Scientist: The target is mesenchymal stem cell protein DSCD75, from Alteromonadaceae: MNHYFRLLSMFIRHWFSAKTHLDPTGDFVIKLRALPFDCDANMHLTNSRYFSFGDLGRIDMMLKTKLGSVALKKRWLGVVNAQSVTYIRPIKPMAKVELHSKLLGWDEKYWYFEHRFIGNNTLYATILVRGVFLKGKKPVPMSELLSLVDHDHPSPELPMRVAHWKQLLSTKKQESPVLS

The starting minibinder is: MLELFRRINADFDLSDEIEKELAEMTYRAAKAAGELNEEKVEKFLKIFAYLVRMFKYQQEKRNQ

Predicted complex (target, then binder):
């Protein structure tokens, strides 16, 4: 429930802001406050809430870039198919957190995001995200997506942590024939 | 084990209660800003419904 109202609040701010089409590879920041109902019985942000905040961060980037208008017009759905989270320190109720979201780069099929939860000079957690855009049930190749948003730049060089993660995901797929 | 989730075609419609509450607040926000343009109100609601669908899809996928 509360995430839908956070989404509405973010969209209202976007709606009444000066329209800009920022570079999608920039750092996109949203300010959040962990609320008691986001937390578990240990008074810590519930692990699943990190992923929900990540979803908000990626939507913030879409709203501030040409990706949002193109995805809406084409009725594409950005979907996640792998995530890797590292929990460093717990986030307590009422903590003020900046969620930093960054499109790290892409290959022909997948885009890669990183989310960093930062506050009070503390790194709380990081998430690596791999995903695709879907047109119906079919993945949209990144070359097609980029041509539609007039982004004529090659992918930034992916950080080593992503390169190793790609190798890990590839190895997992080869070792498990039931994965599709 | 890496599990590659197949994309599940799920109904992304909100429950009637959530849709009513969000639509009402969205409409009030547009009116409060002094926007008396019905086309802009409809555009706001259409775009927000799309964002809700995207967000709901990820939530439902994680809960399965």
């Amino acid at each position: 429930m509360n995430h839908y109202f956070r989404l509405l609040s973010m969209f209202i701010r976007h709606w009444f802001s000066a329209k800009t089409h920022l570079d999608p590879t920039g750092d996109f920041v949203i300010k959040l406050r962990a609320l008691p109902f986001d937390c578990d019985a240990n008074m810590h942000l519930t692990n699943s809430r990190y992923f929900s905040f990540g979803d908000l961060g990626r939507i913030d980037m879409m709203l501030k870039t040409k990706l949002g208008s193109v995805a809406l017009k084409k009725r594409w759905l950005g979907v996640v198919n792998a995530q890797s989270v590292t929990y460093i320190r717990p986030i307590k109720p009422m903590a003020k957190v900046e969620l930093h979201s960054k499109l790290l780069g892409w290959d022909e099929k997948y885009w890669y995001f990183e989310h960093r939860f930062i506050g009070n000079n503390t790194l709380y957690a990081t998430i690596l995200v791999r995903g695709v855009f879907l047109k119906g049930k079919k993945p949209v190749p990144m070359s097609e997506l980029l041509s539609l948003v007039d982004h004529d730049h090659p992918s930034p060089e992916l950080p080593m942590r992503v390169a190793h993660w790609k190798q890990l995901l590839s190895t997992k797929k080869q070792e498990s024939p039931v994965l599709s | 084990m890496l599990e590659l989730f197949r994309r599940i075609n799920a109904d992304f419609d909100l429950s009637d209660e959530i849709e009513k509450e969000l639509a009402e607040m969205t409409y009030r926000a547009a009116k409060a800003a002094g926007e008396l343009n019905e086309e802009k109100v409809e555009k706001f609601l259409k775009i927000f419904a799309y964002l809700v669908r995207m967000f709901k899809y990820q939530q439902e996928k994680r809960n399965q």

Colleague: Every structure and effect on binding here comes from computation, not experiment.

Scientist: True or false: the binder swaps Y50S+F55W weaken binding.

Colleague: True, predicted binding is far weaker. Both sit in the binder's third helix. Y50 lies against target A71, L72 and W76 and hydrogen-bonds to the backbone there, while serine reaches only L72. Tryptophan at 55 loses F55's contacts with target S52, L56 and I59. Either loss could be responsible.

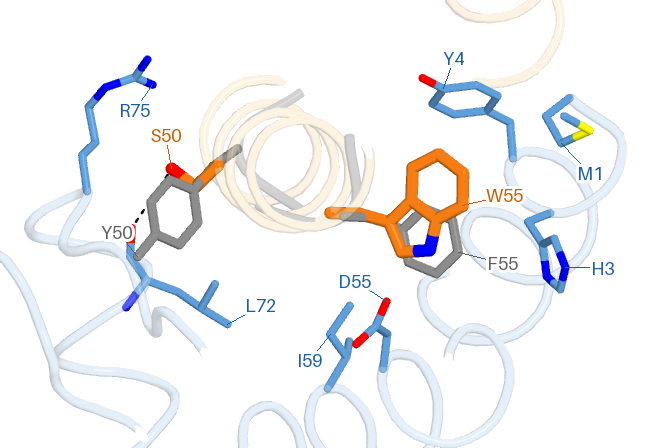
Y50S+F55W near target Y4, D55, I59 and L72, with old side chains gray, new ones orange and target residues blue. Dashes in these pictures mark polar contacts in a single prediction; the text follows the consensus of the predictions, so the two can differ.

Scientist: Would dropping F44D+M54A from the panel mean missing a better binder?

Colleague: No, computed binding falls steeply, and the pose shifts. Binder F44 nestles among target L8, F11, I12 and W15, where aspartate finds no lasting contact. Binder M54 spans target I59, M62 and L77, while alanine only grazes L77. Uncovering these hydrophobic patches probably explains the decline.

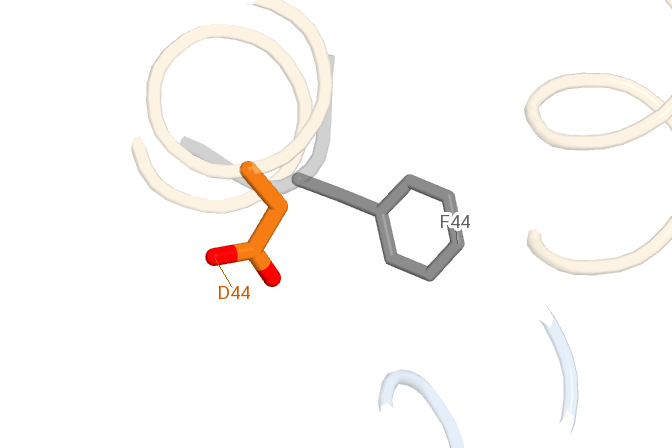
F44D, with the old binder laid onto the new pose and no target residue close enough to draw.

Scientist: Does the L22K+R62T mutant lose affinity?

Colleague: Yes, a large loss is predicted. In the baseline, second-helix L22 touches target Y4 and F5, and binder R62 rests on target F51 and forms a salt bridge with target D55. The mutant cannot be placed reliably, so I can only infer harm from adding charge to an aromatic patch, removing the salt bridge, or both.

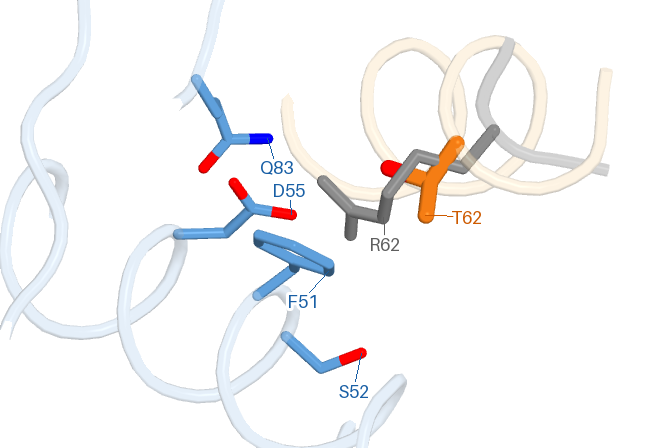
R62T with target F51, S52, D55 and Q83.

Scientist: In which direction does L2D+K61E push binding?

Colleague: Downward, in the model. Binder position 2, in the first helix, has no stable target contact either way. Binder K61 hydrogen-bonds to the backbone of target V80, and glutamate loses that link, plausibly because its side chain cannot donate a hydrogen bond. A contribution from L2D remains possible.

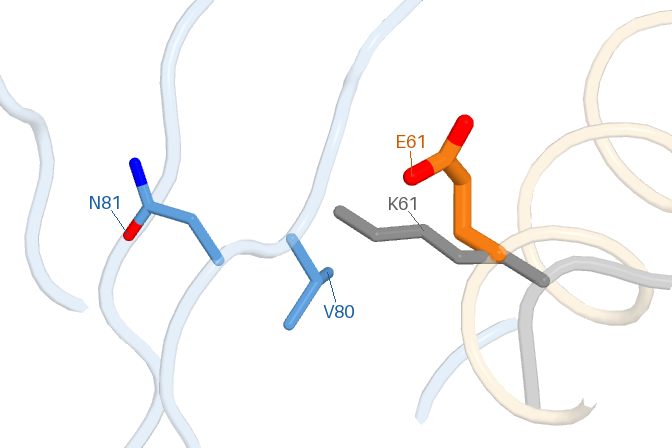
K61E with target V80 and N81.

Scientist: What's L22K+F44N likely to do to binding?

Colleague: It's expected to diminish it greatly. Both swaps put polar groups where the binder covers the target's hydrophobic stretch from Y4 to W15. That mismatch is a reasonable explanation, though there is no trustworthy pose to show the new contacts.

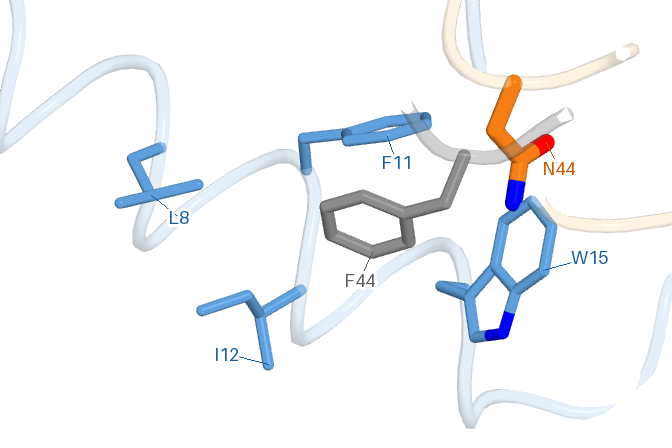
F44N laid onto the earlier design's pose, with target L8, F11, I12 and W15.

Scientist: Would you anticipate L2P+L51S binding less well than the baseline?

Colleague: Yes, much weaker binding is predicted, with no dependable pose. Binder L51 sits among target L7, F11, I59 and L63, and serine is probably too small and polar to replace it. Proline might also disturb the start of the binder's first helix.

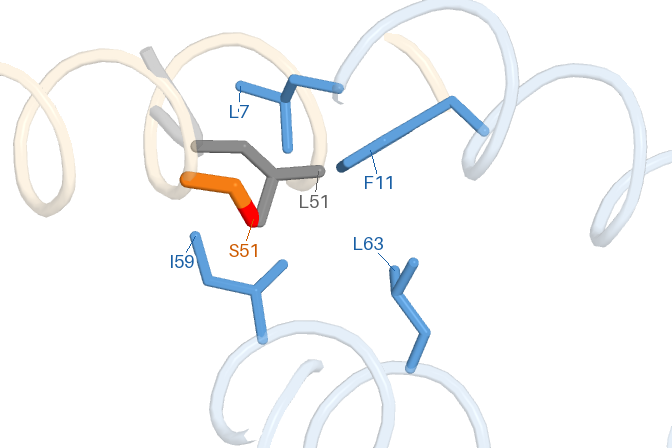
L51S with target L7, F11, I59 and L63.

Scientist: True or false: V52M+Q59L makes a weaker binder.

Colleague: False; modelled binding barely shifts, and the baseline stays. Methionine at binder 52 touches target Y4, as valine does. Leucine at 59 gives up glutamine's hydrogen bond to target S52 and only brushes that residue and Y4. The bond seems dispensable, unless methionine compensates.

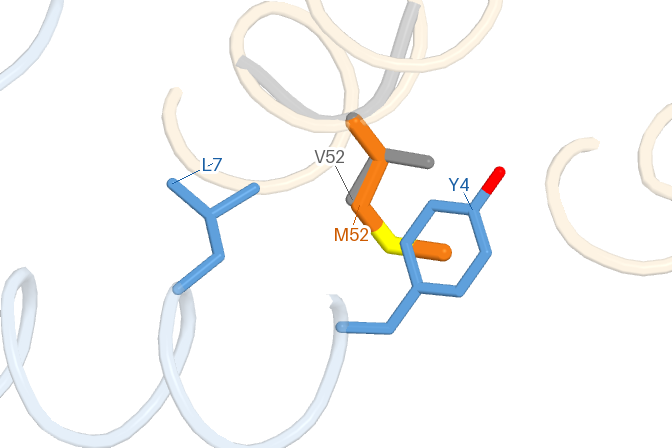
V52M with target Y4 and L7.

Scientist: If I leave out A29Y+F48W, do I miss a better binder?

Colleague: No, predicted binding declines. Binder position 29 still meets target I12, and 48 still meets target L7, L8 and F11, so the larger rings gain no partners. Meanwhile binder F44 loses target L8, and binder L51 loses target I59. The added bulk may unsettle neighboring packing.

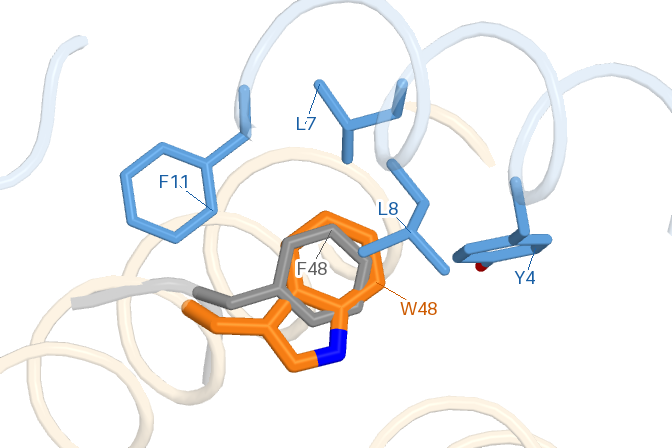
F48W with target Y4, L7, L8 and F11.

Scientist: Does L4Q+F44I lose affinity for the target?

Colleague: Yes, computed affinity drops. Binder position 4 stays off the interface. Isoleucine at 44 keeps target F11 and W15 but loses L8 and I12, suggesting that this site needs phenylalanine's breadth as well as its hydrophobicity.

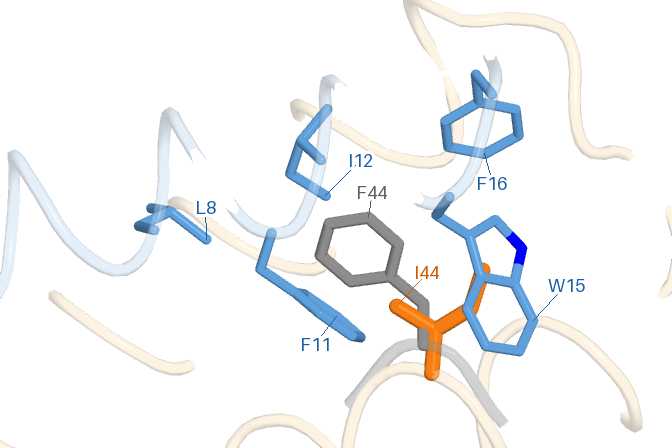
F44I with target L8, F11, I12 and W15.

Scientist: Which way does E21Q+L51Y move binding?

Colleague: Predicted binding stays about level, so the starting design remains the baseline. Tyrosine at binder 51 keeps target I59 and L63 and trades L7 and F11 for M62, perhaps an even exchange. Glutamine at 21 merely skims target F5, where glutamate has no stable contact.

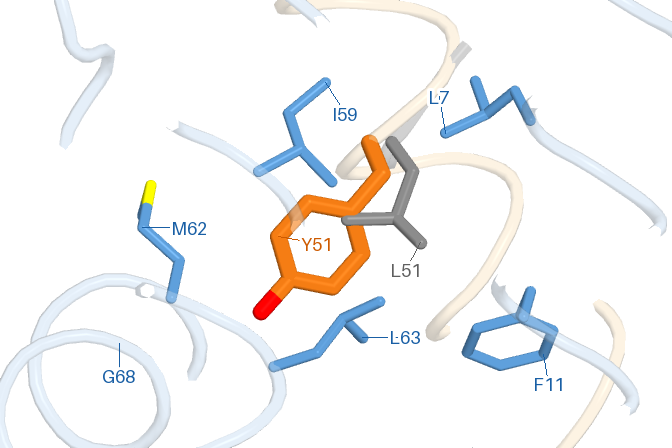
L51Y with target L7, F11, I59, M62 and L63.

Scientist: What's the likely effect of A30M+V52L?

Colleague: A large predicted gain, making this mutant the baseline. Binder A30 has no lasting target contact, whereas methionine just reaches target W15 and F16. Leucine at 52 keeps valine's contact with target Y4. Binder M25 also moves from target F5 to L8, S9 and I12. The longer hydrophobic side chains may seat the binder better along that target helix, but the modest direct changes don't fully explain the gain, and neither swap can take sole credit.

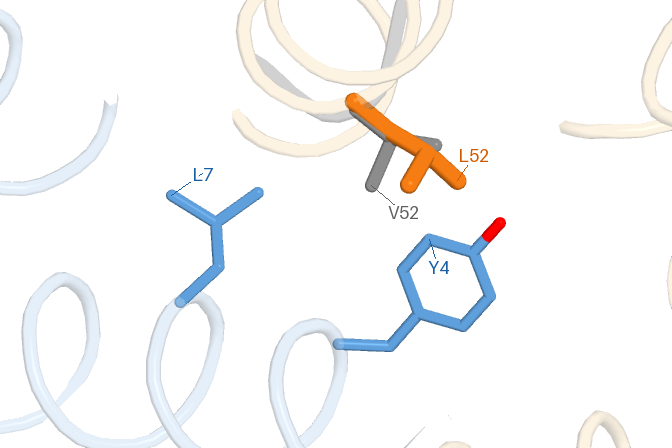
V52L with target Y4 and L7.

Scientist: Would you expect I47T+Q58N to bind less well than this baseline?

Colleague: No, better binding is expected, and both swaps are carried forward. Threonine at binder 47 retains isoleucine's contacts with target F11 and L72. Asparagine at 58 keeps the hydrogen bonds to the target backbone at G78 and V80, while trading contact with target D55 for V79. The shorter amide may fit this strand more neatly, though its effect isn't isolated.

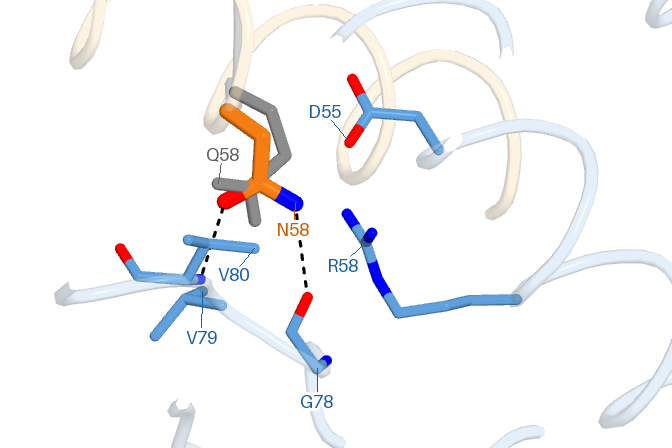
Q58N with target D55, G78, V79 and V80.

Scientist: True or false: L22M+T26I weakens binding.

Colleague: True, according to the prediction. Methionine at binder 22 keeps target Y4 and L8 but loses F5. Isoleucine at 26 presses on target L8, which threonine only grazes, yet binder L14, E21 and M25 lose target Y4, F5 and L8, respectively. The local gain may cost the second helix its wider fit.

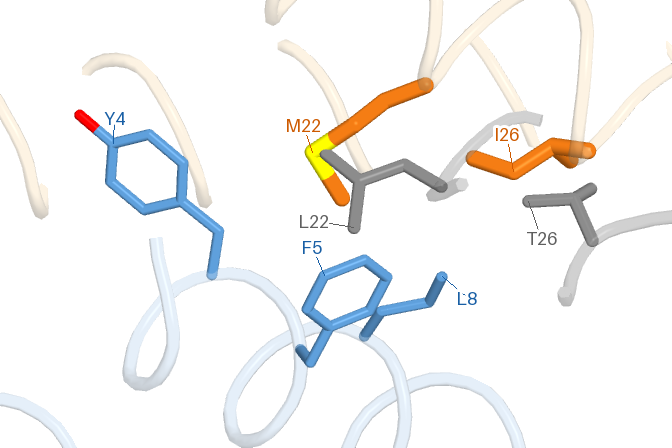
L22M+T26I with target Y4, F5 and L8.

Scientist: Would skipping T26I+E35Q cost me a better binder?

Colleague: No, modelled binding drops sharply. Isoleucine again firms up contact with target L8, while glutamine in the binder's loop loses E35's contact with target F16. Binder L14 and L22 lose target Y4, and binder E21 loses target F5. The recurring losses cast suspicion on T26I, although it isn't tested alone.

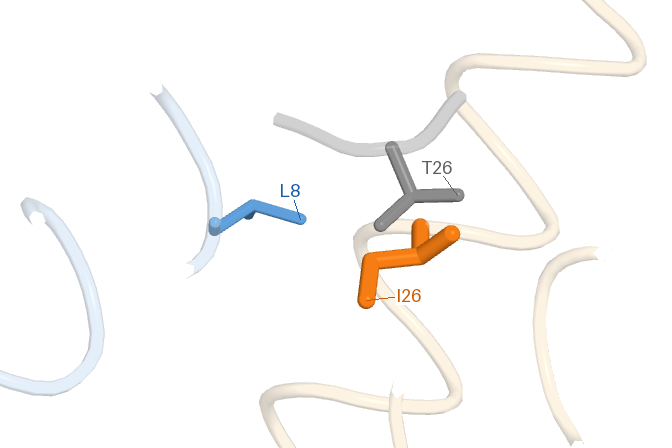
T26I with target L8.

Scientist: Does the K43E+M54K mutant lose affinity?

Colleague: Yes, a loss is predicted. Binder position 43 touches target W15 with either charge. Lysine at 54 keeps target M62 and L77 but lacks methionine's contacts with I59 and G78. A charged tip probably suits this largely nonpolar site poorly.

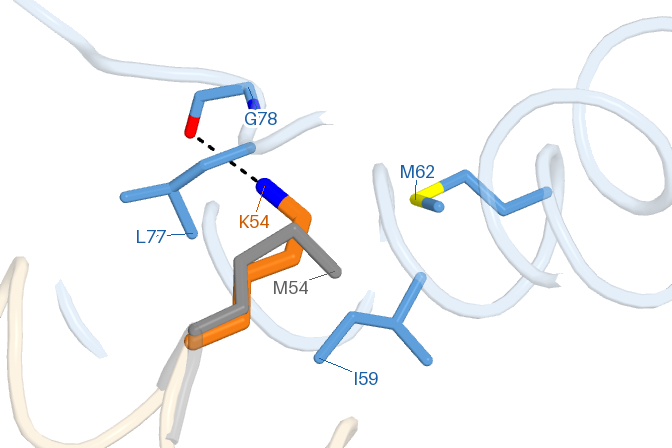
M54K with target I59, M62, L77 and G78.

Scientist: In which direction does K46R+M54R push binding?

Colleague: Far downward, by computation. Either side chain at binder 46 only brushes target R75. Arginine at 54 retains just target L77 from methionine's partners and brings its positive charge near target R58, so repulsion may compound the lost packing.

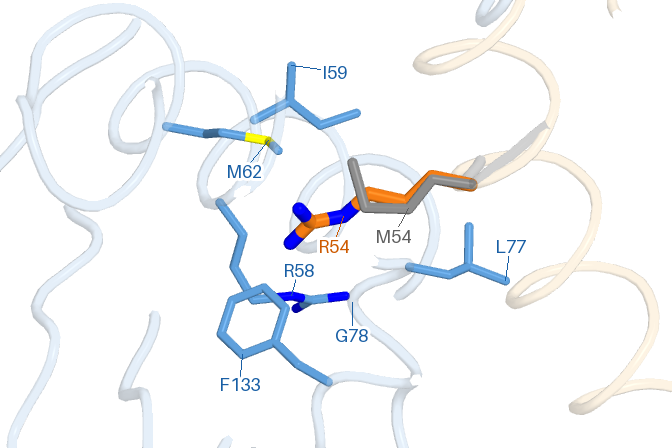
M54R with target R58, I59, M62 and L77.

Scientist: What's L22G+F48I likely to do?

Colleague: Weaken predicted binding severely. Binder L22 covers target Y4, F5 and L8, whereas glycine scarcely reaches F5 and L8 and may loosen the helix. Isoleucine at 48 keeps target L7, L8 and F11. The contacts point toward L22G without clearing F48I.

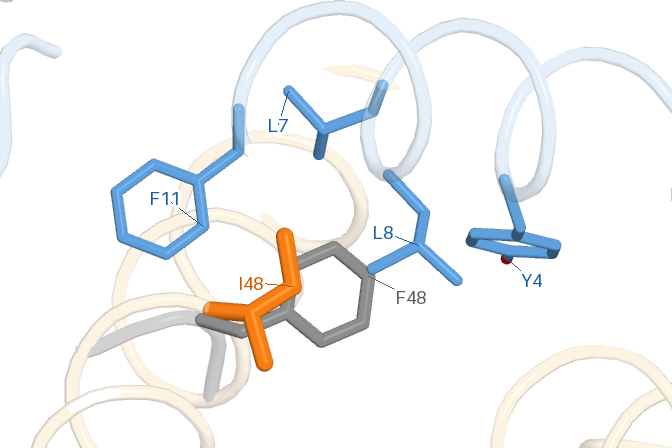
F48I with target Y4, L7, L8 and F11.

Scientist: Would you anticipate weaker binding from I18E+M30F than from the baseline?

Colleague: No, comparable binding is predicted, and neither swap is kept. Glutamate at binder 18 touches target M1 and Y4, as isoleucine does, perhaps through its nonpolar stem. Phenylalanine at 30 keeps methionine's contact with target F16 and adds W15, with no net benefit for the pair.

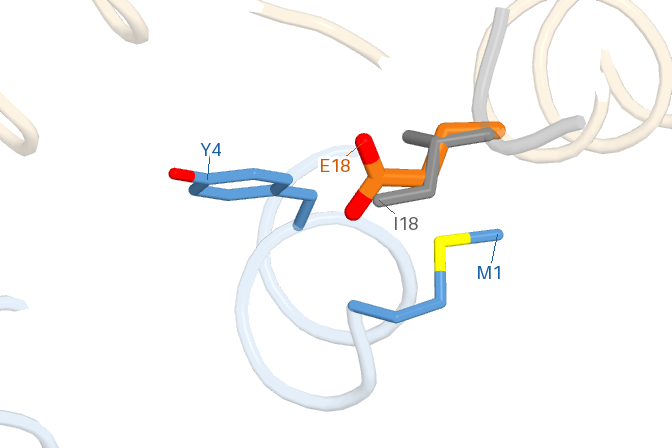
I18E with target M1 and Y4.

Scientist: Which design comes out best overall?

Colleague: The one carrying A30M+I47T+V52L+Q58N, which has a confidently modelled interface and is predicted to bind far better than the start: MLELFRRINADFDLSDEIEKELAEMTYRAMKAAGELNEEKVEKFLKTFAYLLRMFKYNQEKRNQ

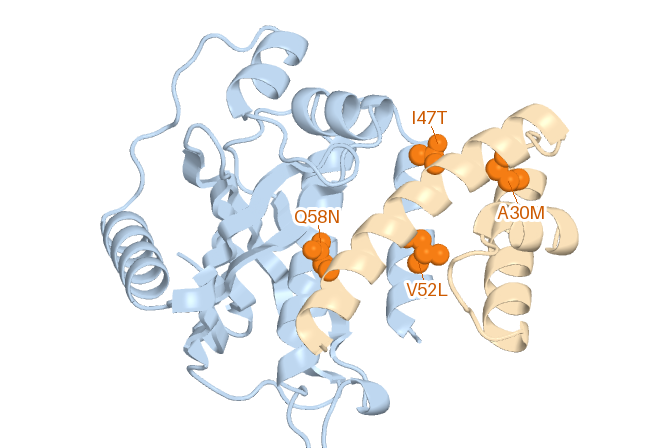
The whole final complex, with the target pale blue, the binder pale orange and side chains that differ from the start as orange spheres.

Scientist: So what does this target want from a binder?

Colleague: The predictions favor broad hydrophobic coverage of its helices, though paired swaps leave individual preferences tentative. On the binder, that means leucine at 22, phenylalanine at 44, 48 and 55, a substantial side chain such as leucine or tyrosine at 51, and methionine at 54. Longer hydrophobic residues at 30 and 52, facing target F16 and Y4, are favored together.

Around that core, binder Y50, N58 and K61 supply hydrogen bonds to the target backbone from W76 to V80, with N58 favored alongside threonine at 47. Binder R62 supplies a positive charge opposite target D55.

The predictions argue against small or polar replacements at binder 22, 44 and 51, and against positive charge at 54, near target R58. They also discourage stripping the polar links at 61 and 62, or adding bulk at 26, 29, 48 and 55, where larger side chains come with contacts lost nearby.